User: The target is a PAS fold-4 domain-containing protein from Brevundimonas.

Target sequence: MPDAAAPHTAFLRPMLELMAEHLGGAVILHSAPTGEILMAAGGVPGLAFDNAVGATAEDYVGRFEVYAQDGSVAKLEALPVVRAMATGQAVVDEVWLLGAGADPVPVFVDSYPLKDDNGAVIGVIATATDPKRWAMRAERLKQSISLRDRFVRD

Starting minibinder: IEPFEGHSKESFLEAAEGIADQAIERNKRALEELDRHHHHDEMKNEEAIEETTEYFGRSLDRARRFFE

All structures and binding effects here are computed predictions, not experimental measurements.

In the first trial, is the binder's Leu31→Tyr variant worse at binding than the starting design?

Reply: Yes, it is predicted to be worse. Leu31, in helix 1, rests against target Ala138 and Lys142. Tyrosine keeps only the Ala138 contact, and binder Glu51 loses target Leu141, suggesting that the ring fits poorly against this target helix. The starting design remains the parent, the best design so far.

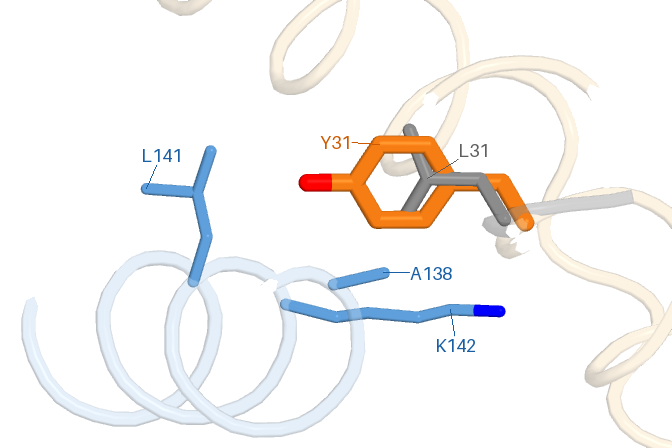
Leu31→Tyr, with the old side chain gray, the new one orange, and target Ala138, Leu141 and Lys142 blue. The close-ups each come from a single predicted structure, whose polar contacts are dashed; the description keeps to bonds found in a majority of the models.

User: Is the effect of Leu34→Lys with Lys44→Gln on affinity positive, negative or null?

Reply: Strongly negative in the prediction, so both are dropped. In the parent, Leu34 touches target Glu139 and Lys142, while Lys44 in helix 2 meets target Ile145 and Ser146. The variant cannot be placed reliably. Repulsion between the new lysine and target Lys142 is plausible, but neither substitution is tested alone.

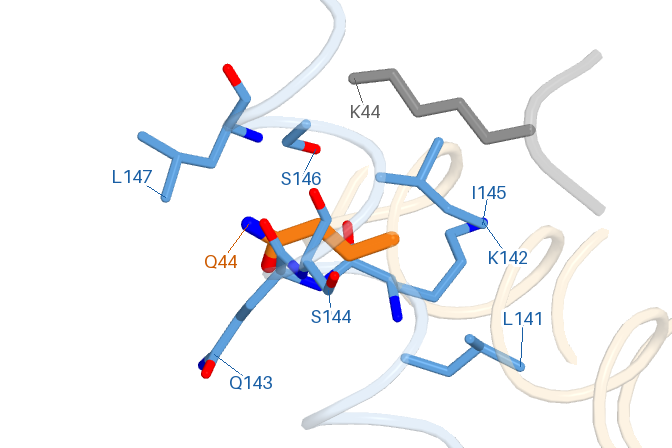
Lys44→Gln, laid onto the parent's pose, near target Lys142, Ile145 and Ser146.

User: What do Ile19→Met and Arg26→Ile do to the strength of the complex?

Reply: They greatly weaken the modelled complex, and the parent stays. Both sit in helix 1. Ile19 nestles among target Met19, Leu23, Tyr112 and Thr127; Arg26 forms salt bridges with target Asp93 and Asp110 and leans on Phe108 and Trp134. Isoleucine cannot make those bridges, but without a dependable variant structure the cause remains uncertain.

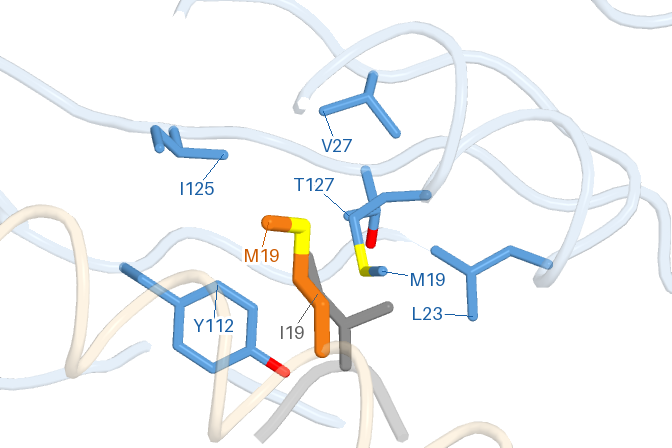
Ile19→Met among target Met19, Leu23, Tyr112 and Thr127.

User: Should His7→Met be avoided?

Reply: No, it boosts predicted binding and enters the parent. In the binder's N-terminal loop, histidine touches target Asp116 and Ile122, whereas methionine reaches target His8, Leu114 and Ile122. Binder Ser8 also gains a backbone hydrogen bond with target Lys115, so the benefit may come from how the whole loop settles.

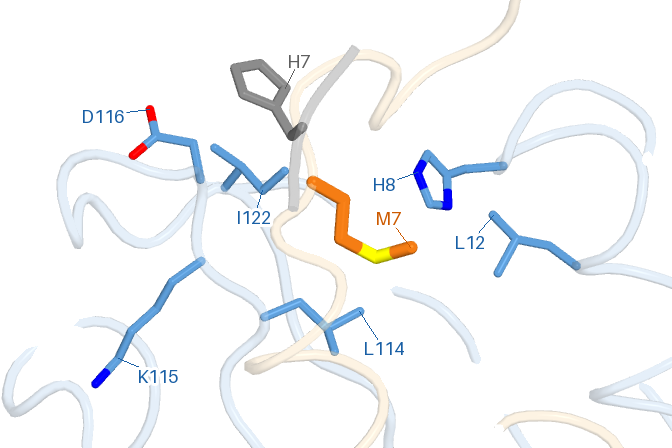
His7→Met beside target His8, Leu114, Asp116 and Ile122.

User: Does the variant with Ser11→Trp and Asp35→Tyr bind more tightly or more loosely than the parent?

Reply: Far more loosely, by prediction, so neither is kept. In helix 1, Ser11 hydrogen-bonds to the backbone of target Lys115, and Asp35 pairs with target Lys142. Bulky rings probably cannot replace these small polar partners, though the variant has no trustworthy placement and either substitution could be responsible.

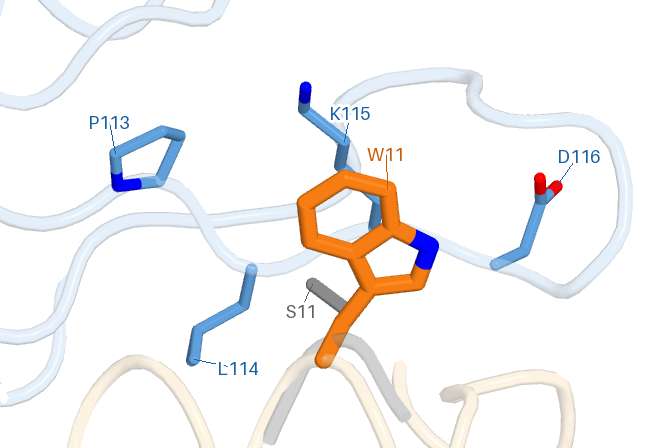
Ser11→Trp beside target Leu114, Lys115 and Asp116.

User: Is the Glu47→Leu variant worse at binding than the parent?

Reply: No, it is predicted to be equivalent, and Glu47 stays. Both side chains touch target Ile145 from helix 2. Leucine gives up a salt bridge with target Arg148 but removes a negative charge near target Asp149, and the two effects may cancel.

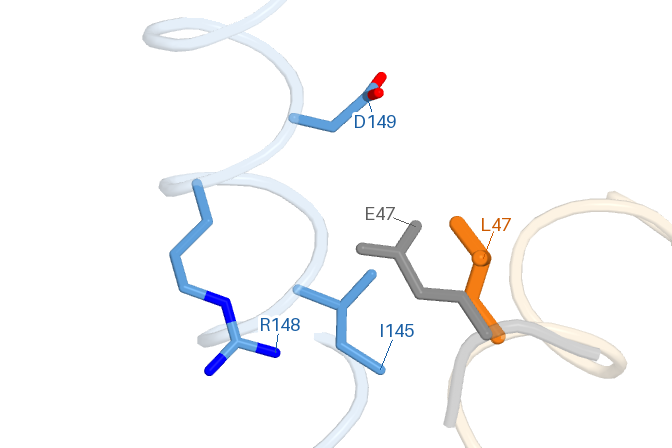
Glu47→Leu near target Ile145, Arg148 and Asp149.

User: Is the effect of Ser59→Leu with Ala63→Ile positive, negative or null?

Reply: Positive for predicted affinity, and both join the parent. In helix 2, Ser59 touches target Leu18 and Ala63 only grazes target Met15. Leucine now spans target Leu18, Met19 and His22, while isoleucine meets Met15 and Met19. Larger nonpolar side chains seem to cover this greasy helix face better, even though binder Phe56 loses target Trp134 and Arg137. The credit belongs to the pair.

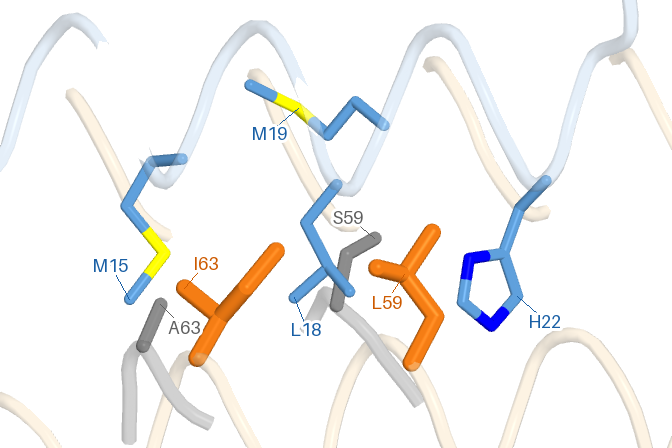
Ser59→Leu and Ala63→Ile facing target Met15, Leu18, Met19 and His22.

User: What does Lys44→Leu do to the strength of the complex?

Reply: It strengthens the modelled complex and is carried forward. Lysine's hydrogen bond to target Ser146 gives way to packing against target Lys142, Ile145 and Ser146. Leucine probably suits the nonpolar parts of these side chains, and removing a positive charge near target Lys142 may also help.

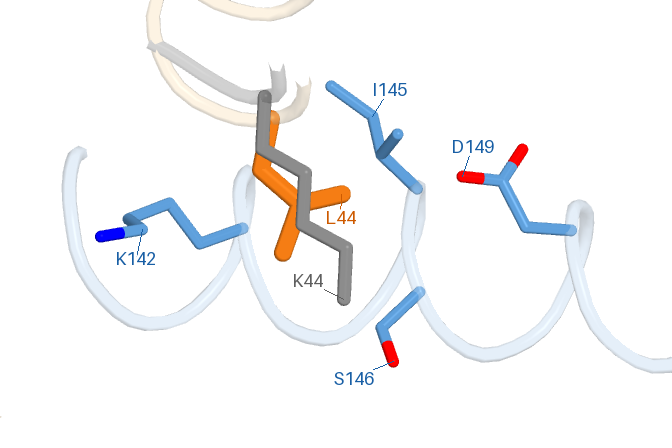
Lys44→Leu beside target Lys142, Ile145 and Ser146.

User: Should Gly6→Asn with Gln22→Arg be avoided?

Reply: Not necessarily; the pair is predicted to be neutral, leaving the parent unchanged. Loop position 6 keeps its backbone hydrogen bond with target Asp117. In helix 1, Arg22 still touches target Val92 and trades glutamine's contact with target Asp110 for a salt bridge to Asp93, with no evident net benefit.

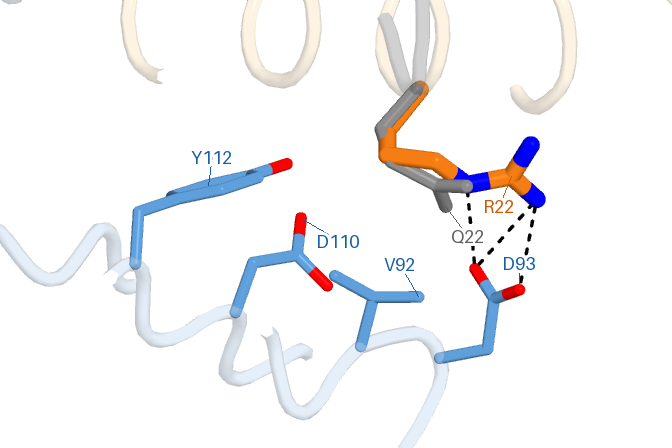
Gln22→Arg near target Val92, Asp93 and Asp110.

User: Does the Leu34→Glu variant bind more tightly or more loosely?

Reply: Neither; it is expected to bind about as well, and Leu34 stays. Glutamate loses leucine's contact with target Glu139 but adds a salt bridge to target Lys142, perhaps an even trade. Leucine therefore looks dispensable, which fits the idea that lysine's charge was a problem here earlier.

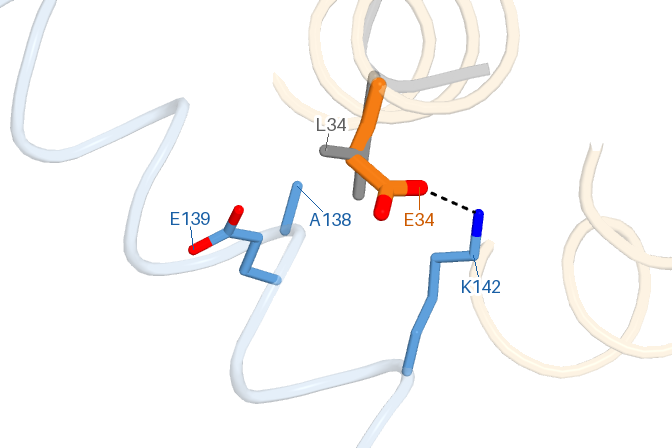
Leu34→Glu beside target Ala138, Glu139 and Lys142.

User: Is the variant with Glu51→Leu and Tyr55→Trp worse than the parent?

Reply: No, its computed binding is equivalent, and neither is adopted. In helix 2, Leu51 keeps target Leu141 and adds Ile145 but forfeits the salt bridge to Arg148, which binder Glu47 picks up. Trp55 lies against target His22 as tyrosine does and adds a hydrogen bond to its backbone. Gains and losses appear to balance.

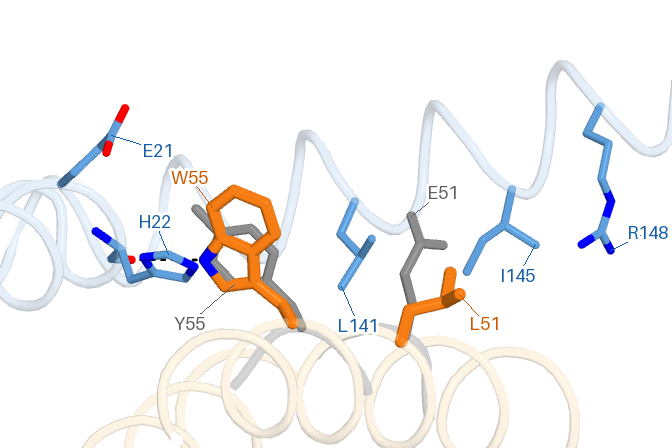
Glu51→Leu and Tyr55→Trp with target His22, Leu141, Ile145 and Arg148.

User: Is the effect of Met7→Leu on affinity positive, negative or null?

Reply: Null in the prediction, so Met7 stays. Leucine preserves the loop's contacts with target Leu114 and Ile122 but misses Phe11, suggesting that methionine's extra reach contributes little.

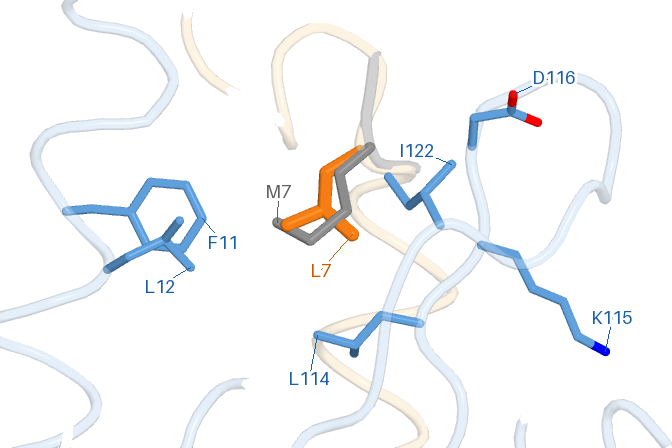
Met7→Leu near target Phe11, Leu114 and Ile122.

User: What does Phe12→Lys do to the complex?

Reply: It is predicted to weaken it, and Phe12 is retained. This helix 1 ring sits against target Phe11, Met15 and Met19. Lysine finds no lasting partner, and binder Phe4 loses target Ile122 and Gly123. A charged group is costly to bury, which probably makes it unsuitable for this nonpolar patch.

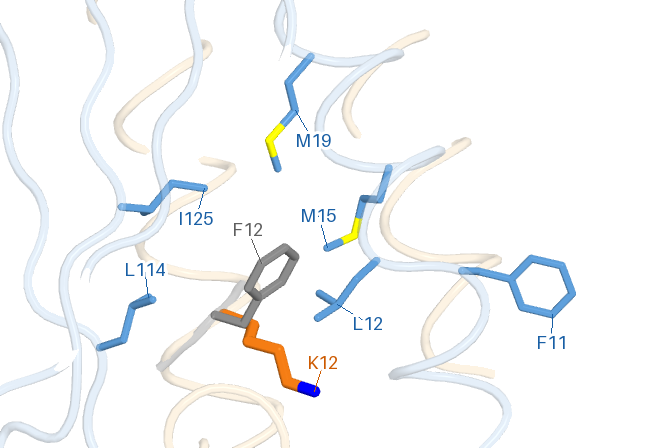
Phe12→Lys among target Phe11, Met15, Met19 and Leu114.

User: Should Arg29→Asn with Phe66→Val be avoided?

Reply: Not necessarily; predicted binding holds level, and the parent stands. Asparagine gives up Arg29's salt bridge from helix 1 to target Asp93. Near the end of helix 2, valine keeps phenylalanine's contact with target Phe11 and adds Met15. Neither the bridge nor the ring seems essential, although opposing effects could be hidden.

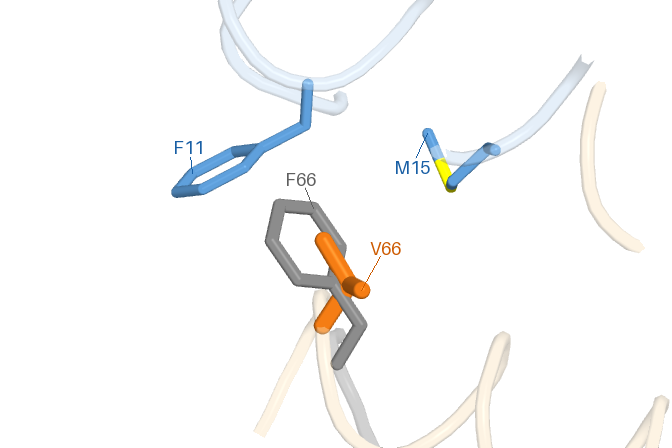
Phe66→Val beside target Phe11 and Met15.

User: Does Met7→Lys make binding tighter or looser?

Reply: Neither, according to the prediction, so it is not adopted. Lysine leaves target Phe11, Leu114 and Ile122 and merely brushes Lys115, Asp116 and Asp117. Binder Ser8 loses its backbone bond to target Lys115, while binder Phe12 gains target Leu114 and Ile125, possibly compensating. Nonpolar packing at position 7 thus cannot fully explain methionine's earlier advantage over histidine.

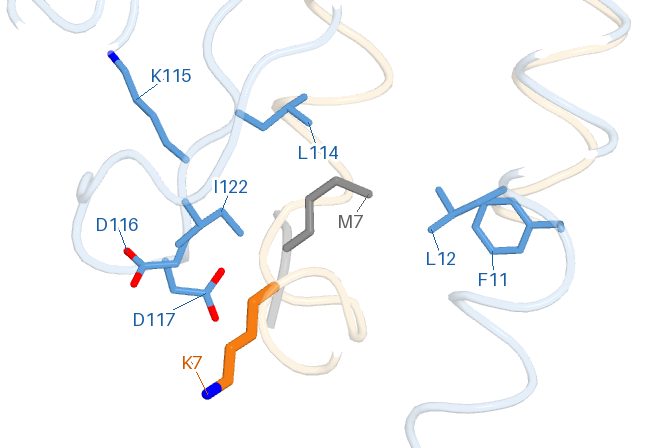
Met7→Lys near target Leu114, Lys115, Asp116 and Asp117.

User: Is the variant with Arg26→Asn and Leu44→His worse at binding?

Reply: No, it is modelled as equivalent, and the parent is unchanged. Asn26 loses the salt bridge to target Asp110 but still meets Phe108 and Trp134. His44 keeps leucine's partners and adds target Asp149. Arginine is apparently replaceable in this setting, so its loss alone may not explain the earlier trial with Ile19→Met.

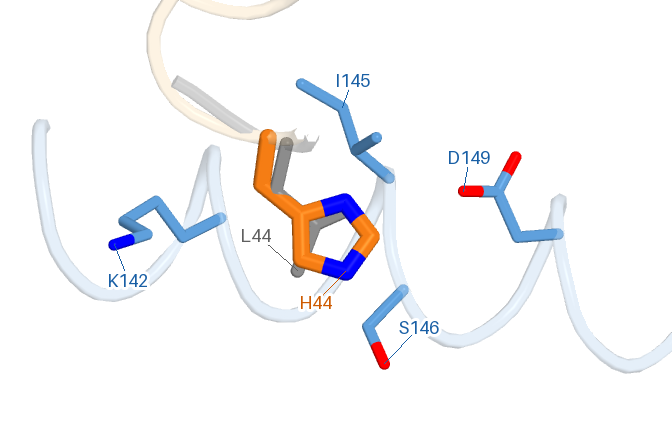
Leu44→His beside target Lys142, Ile145, Ser146 and Asp149.

User: Is the effect of Glu2→Tyr with Phe12→Ile positive, negative or null?

Reply: Null for computed affinity, and neither is kept. Glu2, in the loop, has no stable partner, and tyrosine only skims target Ala5 and Ala6. Ile12 holds target Phe11 and Met15 but loses Met19, which binder Ile19 picks up. Set beside the lysine result, this suggests that position 12 needs nonpolar character more than a ring.

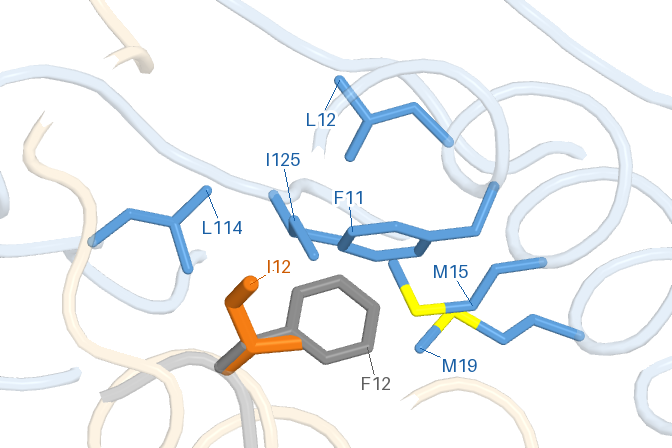
Phe12→Ile among target Phe11, Met15 and Met19.

User: What do Met7→Asp and Ala15→Leu do to the strength of the complex?

Reply: Nothing notable is predicted, so the parent stays. In helix 1, Ala15 touches only target Tyr112, while leucine also reaches Leu114 and Ile125. Aspartate, however, loses methionine's packing and puts a negative charge near target Asp117. A gain at one position may be masking a loss at the other.

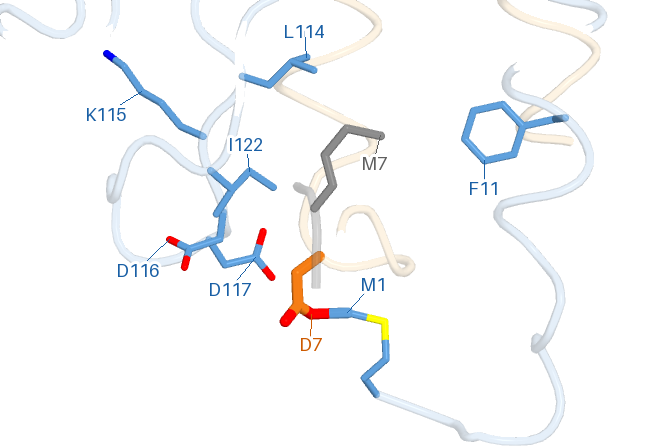
Met7→Asp near target Leu114, Asp116, Asp117 and Ile122.

User: Should Ala15→Ile with Asn27→Phe be avoided?

Reply: No, the pair boosts predicted binding, and both are kept. Isoleucine extends alanine's contact with target Tyr112 to Leu114 and Ile125 on the strands. Further along helix 1, Asn27 hardly reaches target Trp134, Arg137, Ala138 and Leu141, whereas phenylalanine lies against them all. Both plausibly fill spare room with nonpolar surface, but this trial does not separate their contributions.

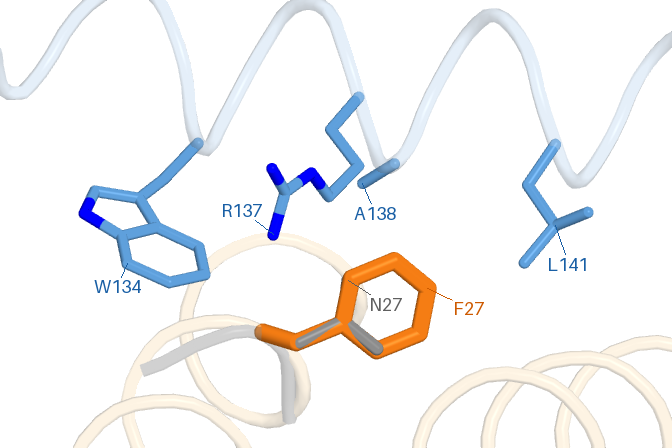
Asn27→Phe beside target Trp134, Arg137, Ala138 and Leu141.

User: Which design is best overall?

Reply: The one carrying His7→Met, Ala15→Ile, Asn27→Phe, Lys44→Leu, Ser59→Leu and Ala63→Ile. It is predicted to bind far better than the start, with a confidently modelled interface.

Final sequence: IEPFEGMSKESFLEIAEGIADQAIERFKRALEELDRHHHHDEMLNEEAIEETTEYFGRLLDRIRRFFE

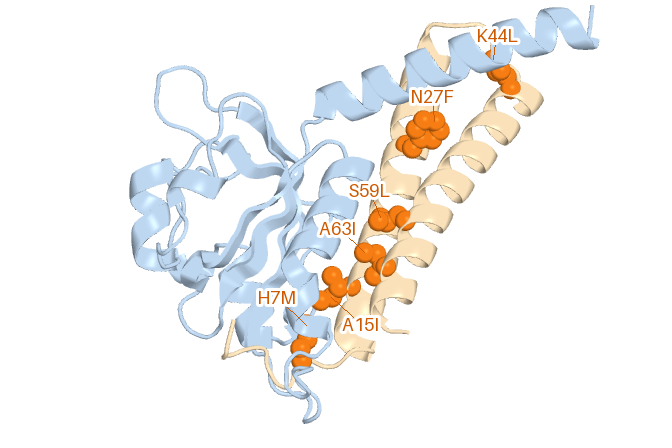
The final complex, with the target pale blue, the binder pale orange and side chains that differ from the start as orange spheres.

User: What does this target want from a binder?

Reply: The predictions favor fuller nonpolar coverage of three surfaces. On the target strands around Tyr112, Leu114 and Ile125, binder Phe4, Ile15 and Ile19 supply it. Along the target helix bearing Met15, Leu18 and Met19, they favor phenylalanine or isoleucine at binder position 12 and the pair Leu59 and Ile63. Along the target helix from Trp134 to Ser146, they favor leucine at binder positions 31 and 44, and Phe27, tested only together with Ile15.

Polar contacts border these patches: binder Ser11 bonds to the backbone of target Lys115, binder Asp35 pairs with target Lys142, and binder Arg26 with target Asp110. New salt bridges from positions 22 and 34 bring no predicted gain, and position 7 accepts varied side chains.

The predictions argue against lysine at binder position 12 and tyrosine at 31. They argue most strongly against three combinations whose members remain untested alone: Lys34 with Gln44, Met19 with Ile26, and Trp11 with Tyr35.